# Designing a minibinder for the autoproteolytic subunit of translesion error-prone DNA polymerase V

Target sequence: MIPLFMNTIKAGFPSPATDYIESDLDFNKYLVHNKAATYAVRAQGDSMINAGILPGDIMIIDRSITPKSNDIIIASLDKEFTVKRFIKKGNDFFLYPENPNYPIIDITTSDDFIIWGVVTFTIHNFRGDK

Starting binder: MTEELREFIEEAQDLDLEEAVEEFEELAEELEIEIEKQEFPDGAIQYQVTKDGESALAMFASRNGKNFIMLIPPEVNI

Folding the sequences together gives this model.
């Protein structure tokens, strides 16, 4: 548990002696809603950089979440893993990169496509040591 | 460990899913690999695999009668 301090600008903030609200942050509770269905994988590459997933980030993936349109997912396509934004348009399904240098992929009729979970968080280490 | 598991993954694609799971568990016993199994409501099966301080995640699923048996690496090219 570590303290989480909040901005005092929000309406209804107590105590004129402080500019923020302290609460407790438990990273396991914050990042993990279903422990048995949650795992972590490092990202390599930059196809999702405009969604805030940077090379070297740890992605938290939750298999208990039913994927919906606009979710970021980890999937296998043609026996290779990928992480993309899942987009449903009517009866059609697409994988959108969050980088204009990468193509949109139409997966509507793919028979070699499995979603392995929804990416719920990314963790970036600015100092780079592990 | 990754070599034996990779060879299994390639060969197991042709088994039905229950056979693949059974053969994987037998292989893990033979190789003294620690496994922790998790089953999901959609029929997917996950194994957390540990040997000699190395960990991996093995995933077994079926879609449209086709098996998807994958070893998830610690780093994924996105």
């Amino acid at each position: 548990m570590i303290p989480l301090f909040m901005n005092t600008i929000k309406a209804g903030f107590p105590s004129p002696a402080t500019d923020y609200i302290e609460s407790d942050l438990d990273f396991n509770k914050y990042l993990v809603h279903n422990k048995a269905a949650t795992y972590a994988v490092r990202a390599q590459g930059d196809s999702m950089i405009n969604a805030g997933i940077l090379p070297g980030d740890i992605m938290i993936i939750d298999r208990s979440i039913t994927p919906k349109s606009n979710d970021i997912i980890i999937a296998s396509l043609d026996k290779e893993f990928t992480v993309k934004r899942f987009i449903k348009k009517g009866n059609d399904f697409f994988l959108y990169p969050e980088n204009p240098n990468y193509p949109i992929i139409d997966i509507t009729t793919s028979d070699d496509f499995i979603i392995w979970g929804v990416v719920t968080f990314t963790i970036h280490n600015f100092r780079g040591d592990k | 460990m990754t070599e034996e598991l990779r060879e299994f993954i390639e060969e197991a694609q042709d088994l039905d899913l229950e056979e693949a799971v059974e053969e994987f568990e037998e292989l893990a016993e033979e190789l003294e690999i620690e496994i922790e199994k998790q089953e999901f409501p959609d029929g997917a099966i996950q194994y957390q695999v540990t040997k000699d301080g190395e960990s991996a995640l093995a995933m077994f699923a079926s879609r449209n009668g086709k098996n998807f048996i994958m070893l998830i690496p610690p780093e994924v090219n996105i």

All structures and binding effects here are computer predictions, not measurements.

## Serine in place of Arg63, leucine in place of Ile72, tryptophan in place of Glu75

Binder Arg63 contacts target Phe113 and Ile114, binder Ile72 rests on target Tyr39 and Phe81, and binder Glu75 meets target Arg42 and Gln44. Should we expect these substitutions to leave binding intact, or change it?

Change it for the better, the prediction says, making this mutant the running best. Leu72 also reaches target Val41, Trp75 lies against target Arg42 and Gln44, and Ser63 gives up a hydrogen bond. Binder Asp42 gains a salt bridge to target Arg63. Better nonpolar packing may contribute, though no substitution is tested alone.

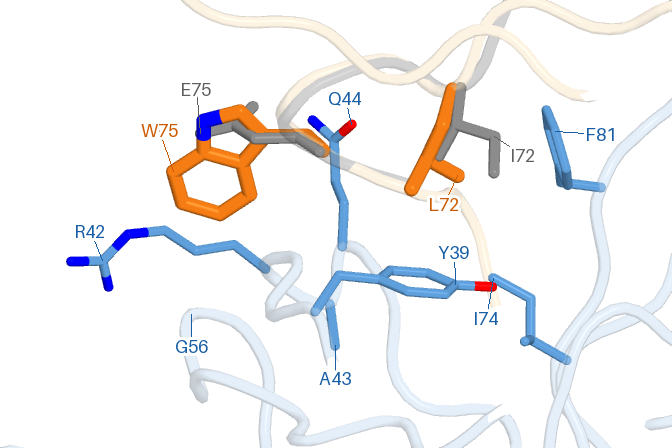
Leucine in place of Ile72 and tryptophan in place of Glu75 (old side chains gray, new orange), near target Tyr39, Arg42, Gln44 and Phe81 (blue). Only one of the repeated predictions is pictured each time, with dashes for its possible hydrogen bonds; some don't hold up in repeat predictions, and the text doesn't count them.

## Tyrosine in place of Phe40, tryptophan in place of Asp42

Binder Phe40 sits against target Ala37 and Arg63, while the binder's loop residue Asp42 supplies the salt bridge. Does this mutant lose affinity?

Yes, predicted affinity falls. The binder shifts, Tyr40 finds no lasting partner, and Trp42 meets target Lys35. Losing the charge pair and several central contacts probably outweighs the new contacts from the binder's first helix.

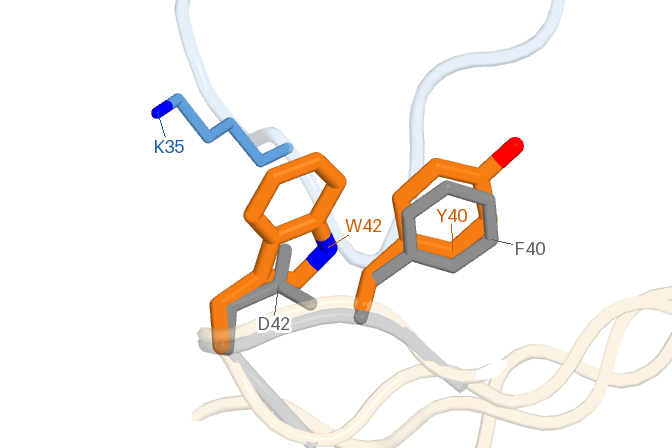
Tyrosine in place of Phe40 and tryptophan in place of Asp42, with target Lys35 and the old binder overlaid on the new pose.

## Tyrosine in place of Phe40, alanine in place of Met70, glycine in place of Pro74, glutamate in place of Trp75

Binder Phe40 touches target Ala37 and Arg63, and binder Met70 touches target Ser76, Lys79, Phe81 and Trp116. Binder Pro74 and Trp75 both meet target Arg42. Would these substitutions tighten or loosen the grip?

Loosen it greatly, by prediction, and no reliable binding position emerges. Lost packing and a more flexible loop are possible causes.

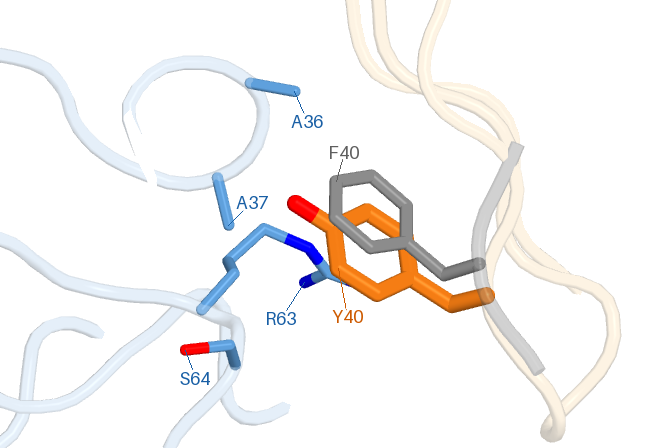
Tyrosine in place of Phe40, near target Ala37 and Arg63.

## Tyrosine in place of Phe40, histidine in place of Leu71, aspartate in place of Leu72, valine in place of Pro74

Binder Phe40 adjoins target Arg63, and binder Pro74 bonds to target Arg42 through the backbone. On the binder's fourth strand, Leu71 grazes target Phe81 and Leu72 covers target Tyr39, Val41 and Phe81. Should binding stay intact, or change?

Modelled binding changes much for the worse. The complex is too uncertain to show contacts, but burying a charged aspartate against that nonpolar patch is plausibly costly.

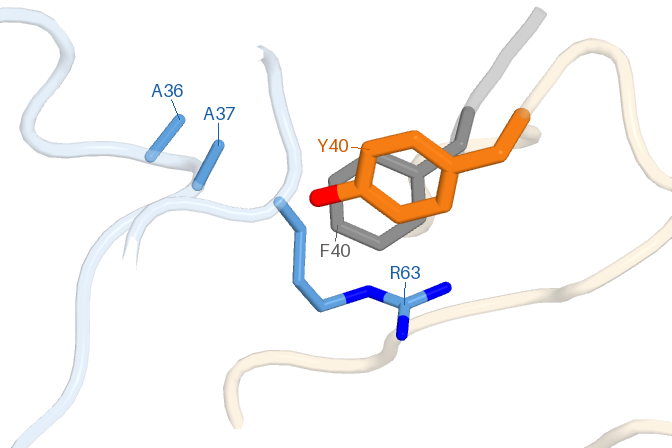
Tyrosine in place of Phe40, beside target Ala36, Ala37 and Arg63.

## Leucine in place of Gln46, aspartate in place of Trp75

Gln46, on the binder's second strand, only brushes target Ala36, Tyr39 and Arg63. Binder Trp75 lies along target Arg42 and Gln44. Does this mutant lose affinity?

No, it gains predicted affinity and becomes the running best. Leu46 settles against target Tyr39, and Asp75 retains contact with target Gln44. Leucine may suit the aromatic ring better than polar glutamine does, although either substitution could be responsible.

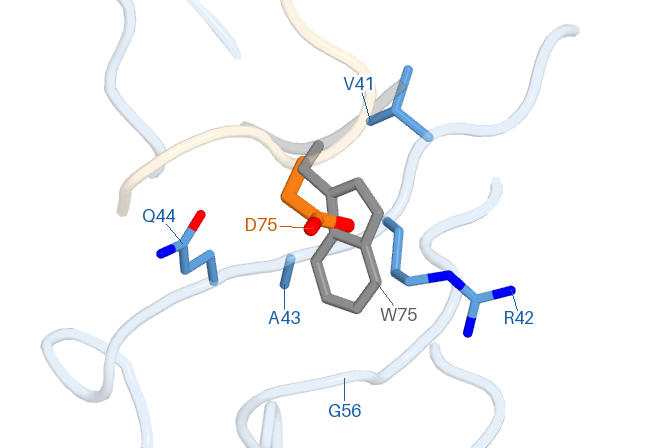
Aspartate in place of Trp75, near target Arg42 and Gln44.

## Arginine in place of Met59, isoleucine in place of Leu72, tyrosine in place of Val76

These binder residues all touch target Phe81, and respectively target Trp116, Val41 and Ile74. Would replacing them tighten or loosen the grip?

Loosen it sharply in the prediction, leaving no trustworthy arrangement. Isoleucine was tolerated in the starting binder, so suspicion falls on arginine's charge or tyrosine's bulk in this hydrophobic cluster.

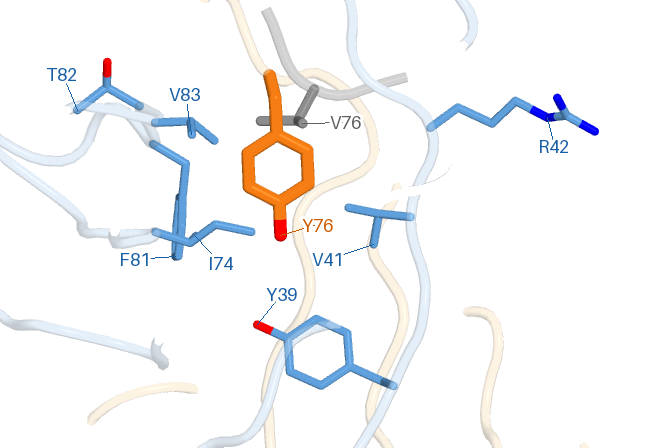
Tyrosine in place of Val76, among target Val41, Ile74 and Phe81.

## Glutamine in place of Leu46, alanine in place of Met70

Binder Leu46 leans on target Tyr39, and binder Met70 on target Lys79, Phe81 and Trp116. Should we expect binding to hold, or change?

Expect a large change for the worse, with no dependable docking. Both substitutions reduce nonpolar surface beside target aromatic rings, which may matter in combination, but their separate effects are unknown.

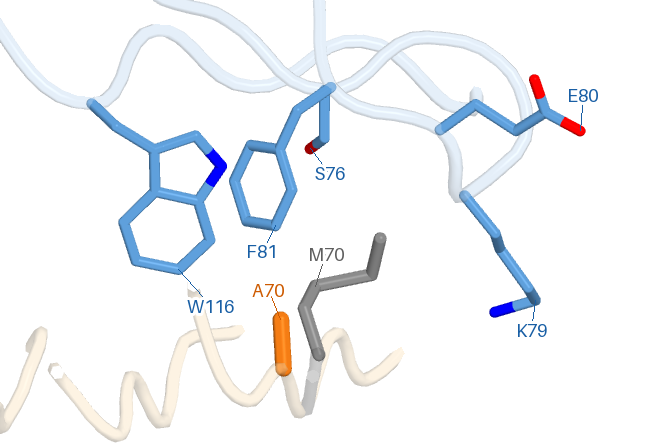
Alanine in place of Met70, near target Lys79, Phe81 and Trp116.

## Glutamine in place of Asp42, tryptophan in place of Lys66, leucine in place of Phe68 and Ile78

Binder Asp42 and Lys66 form salt bridges with target Arg63 and Asp112. Binder Phe68 covers target Asp112 through Ile114 and Trp116, while binder Ile78 nestles among target Ala43, Gly45, Met48 and Val83. Does this mutant lose affinity?

Yes, computed affinity drops steeply, and the binder's placement becomes uncertain. Removing charge pairs while reshaping hydrophobic anchors is probably too disruptive.

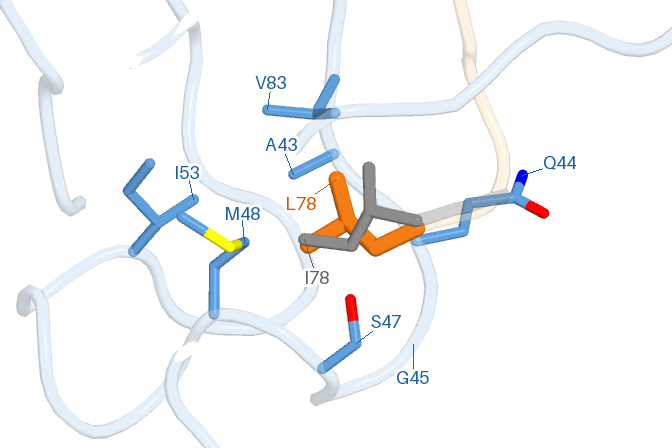
Leucine in place of Ile78, among target Ala43, Met48 and Val83.

## Glutamate in place of Pro41 and Asp75, leucine in place of Phe60, lysine in place of Ile78

Binder Pro41 and Phe60 skim target Ala36 and Trp116, respectively. Binder Asp75 meets target Gln44, and binder Ile78 fills the pocket by target Met48. Would the grip tighten or loosen?

It is predicted to loosen severely, with no credible complex. Charged lysine in a largely nonpolar pocket is a likely contributor.

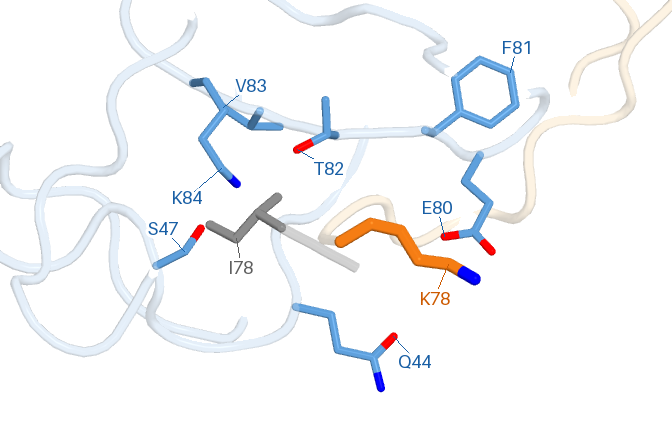
Lysine in place of Ile78, with target Gln44, Ser47 and Val83.

## Serine in place of Phe60, isoleucine in place of Met70, tryptophan in place of Leu71

Binder Phe60 and Leu71 lightly touch target Trp116 and Phe81, respectively, and binder Met70 presses against both. Should these substitutions leave binding intact, or change it?

Change it, much for the worse, according to the model. No reliable contacts are available, but exchanging large and small side chains on neighboring strands may disturb the binder's own fold.

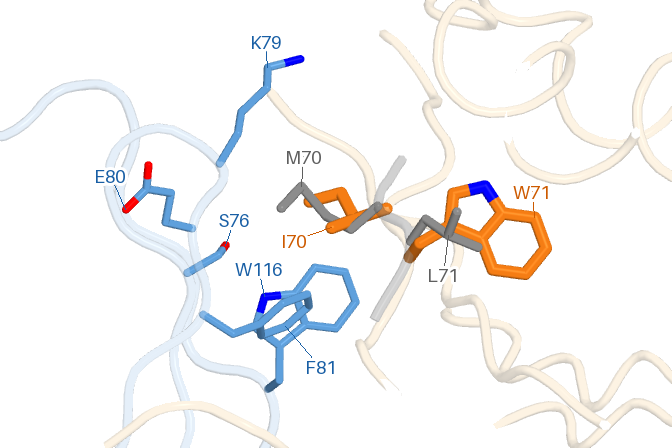
Isoleucine in place of Met70 and tryptophan in place of Leu71, near target Phe81 and Trp116.

## Asparagine in place of Gln13, serine in place of Ala44

Gln13, in the binder's first helix, grazes target Lys79, and binder Ala44 grazes target Arg63. Does this mutant lose affinity?

Yes, predicted affinity is lost. Ser44 hydrogen-bonds to target Arg63, but the salt bridge to target Asp112 disappears, along with some packing against target Phe113 and Ile114. The new bond apparently cannot repay those losses.

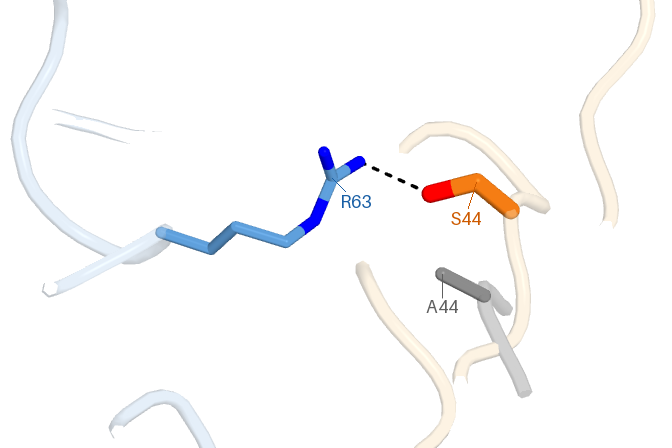
Serine in place of Ala44, beside target Arg63.

## Phenylalanine in place of Leu46

Binder Leu46 rests on target Tyr39. Would phenylalanine here tighten or loosen the grip?

Tighten it, the model predicts, and this mutant becomes the running best. Phe46 keeps target Tyr39 and also reaches target Arg63 and Trp116. This lone substitution earns the credit, probably because a broad ring spans the gap and suits both aromatic and arginine neighbors.

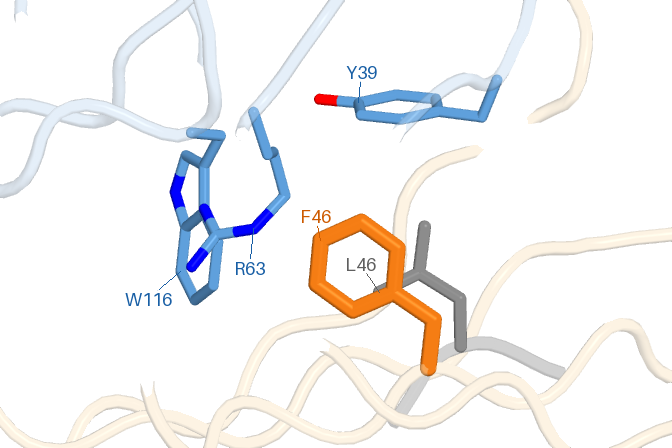
Phenylalanine in place of Leu46, with target Tyr39, Arg63 and Trp116.

## Valine in place of Ser62, threonine in place of Asn67, glycine in place of Met70, tryptophan in place of Asp75

Binder Ser62 and Asn67 have no lasting target contacts. Binder Met70 touches target Ser76, Lys79, Phe81 and Trp116, and binder Asp75 touches target Arg42 and Gln44. Should we expect binding to stay intact, or change?

Predicted binding changes for the better, so all four substitutions enter the running best. Gly70 hardly reaches the target, Trp75 keeps aspartate's partners, and binder Met59 and Val76 gain target Tyr39 and Val83, respectively. Val62 and Thr67 stay off the interface, but their branched side chains favor strands and may stabilize the sheet. In this setting Met70 is dispensable, perhaps because its neighbors repack.

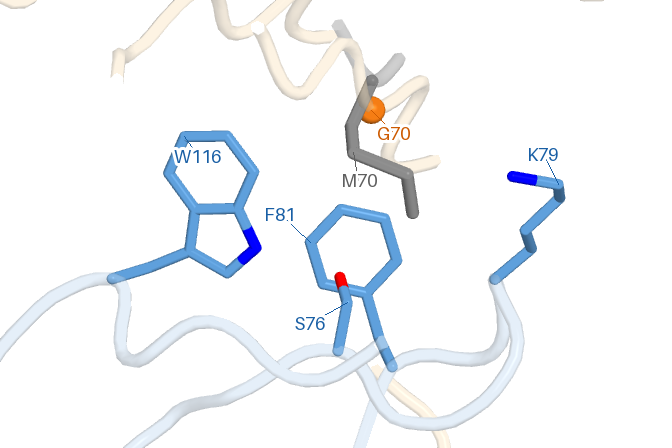
Glycine in place of Met70, near target Phe81 and Trp116.

## Phenylalanine in place of Thr2, leucine in place of Ile69

Neither Thr2, in the binder's first helix, nor Ile69, in its fourth strand, consistently touches the target. Does this mutant lose affinity?

No, predicted affinity is roughly preserved, and the running best stands. Leu69 brushes target Trp116, and binder Lys66 gains a hydrogen bond to target Asp111. The substitutions seem too peripheral to matter much.

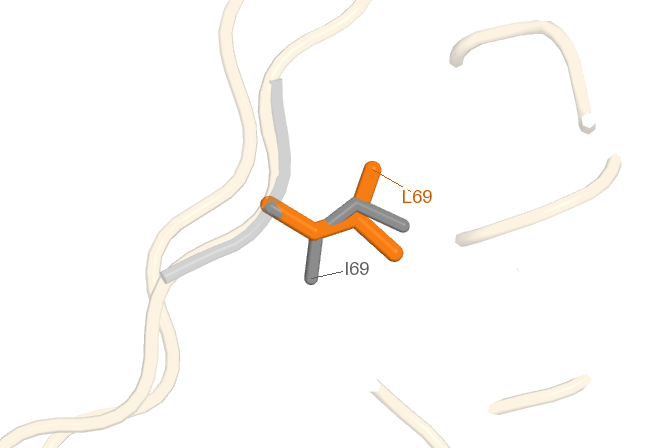
Leucine in place of Ile69, with no target residue close enough to draw.

## Serine in place of Val49, asparagine in place of Asp52, aspartate in place of Asn64

Binder Val49 lies in the second strand, and Asp52 and Asn64 in loops, all without stable target contacts. Would replacing them tighten or loosen the grip?

Loosen it, by prediction. The new residues also stay clear of the target, so direct contacts do not explain this. The effect may be indirect: among other shifts, binder Met59 loses target Tyr39, and binder Val76 trades target Phe81 and Val83 for Val41.

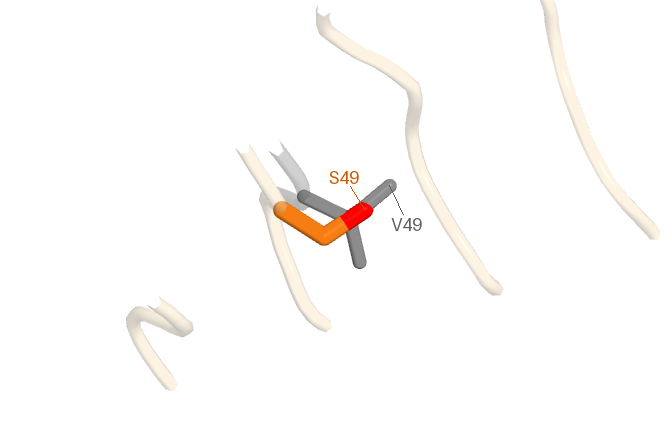
Serine in place of Val49, with no target residue nearby.

## Phenylalanine in place of Gln38, serine in place of Val49, aspartate in place of Asn64

Of these binder residues, only Gln38 engages the target, hydrogen-bonding to the backbone of its Thr38. Should binding stay intact, or change?

Modelled binding stays about intact, and the running best is kept. Phe38 finds no stable partner and packing on target Tyr39 thins, while binder Val76 gains target Val41 and Met59. Comparison with the previous mutant suggests that Asn52 caused that loss, unless Phe38 compensates here.

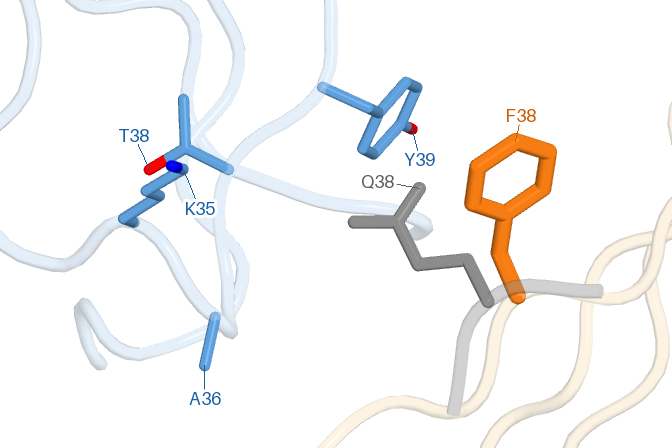
Phenylalanine in place of Gln38, near target Thr38 and Tyr39.

## Tryptophan in place of Met59

Met59, on the binder's third strand, fits among target Tyr39, Phe81 and Trp116. Does the tryptophan mutant lose affinity?

Yes, the predicted loss is large, and no convincing binding position remains. Flexible methionine probably threads between these rings where rigid, bulky tryptophan cannot.

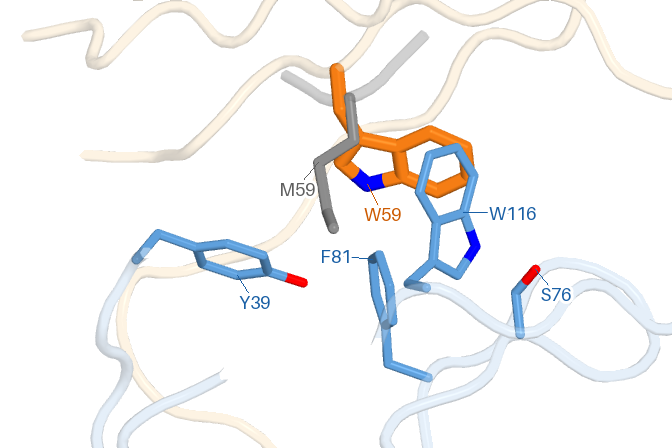
Tryptophan in place of Met59, among target Tyr39, Phe81 and Trp116.

## What the target wants from a binder

The best design overall carries Phe46, Val62, Ser63, Thr67, Gly70, Leu72 and Trp75. It is predicted to bind far better than the starting binder, with a confidently modelled interface.

Final binder: MTEELREFIEEAQDLDLEEAVEEFEELAEELEIEIEKQEFPDGAIFYQVTKDGESALAMFAVSNGKTFIGLLPPWVNI

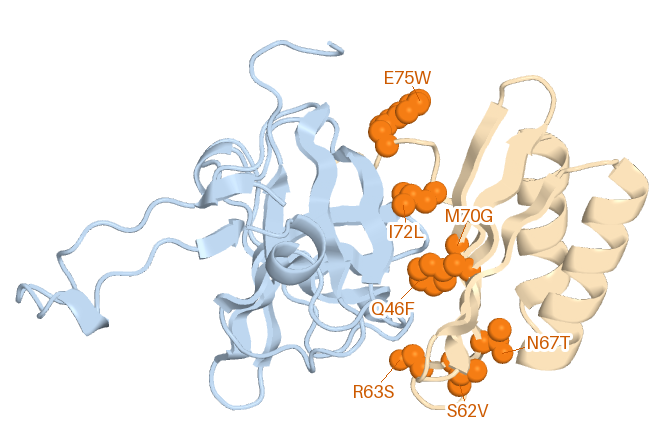
The final complex, with the target pale blue, the binder pale orange and side chains that differ from the start as orange spheres.

The predictions favor fitted hydrophobic coverage of target Tyr39, Phe81 and Trp116. On the binder, that means an aromatic ring at 46, flexible methionine at 59, phenylalanine at 68 and an aliphatic residue at 72. Position 70 can be as small as glycine in the final design's setting.

They also favor a binder tail whose backbone pairs with target Arg42 and Gln44, with compact, nonpolar Val76 and Ile78 tucked beside target Val83. At the edge, binder Phe40 and Asp42 offer target Arg63 a ring and an opposite charge.

The clearest thing to avoid is tryptophan at binder position 59. Mutants with several substitutions also argue, less directly, against charges at 59, 72 or 78, extra bulk at 76, and removing the acid at 42.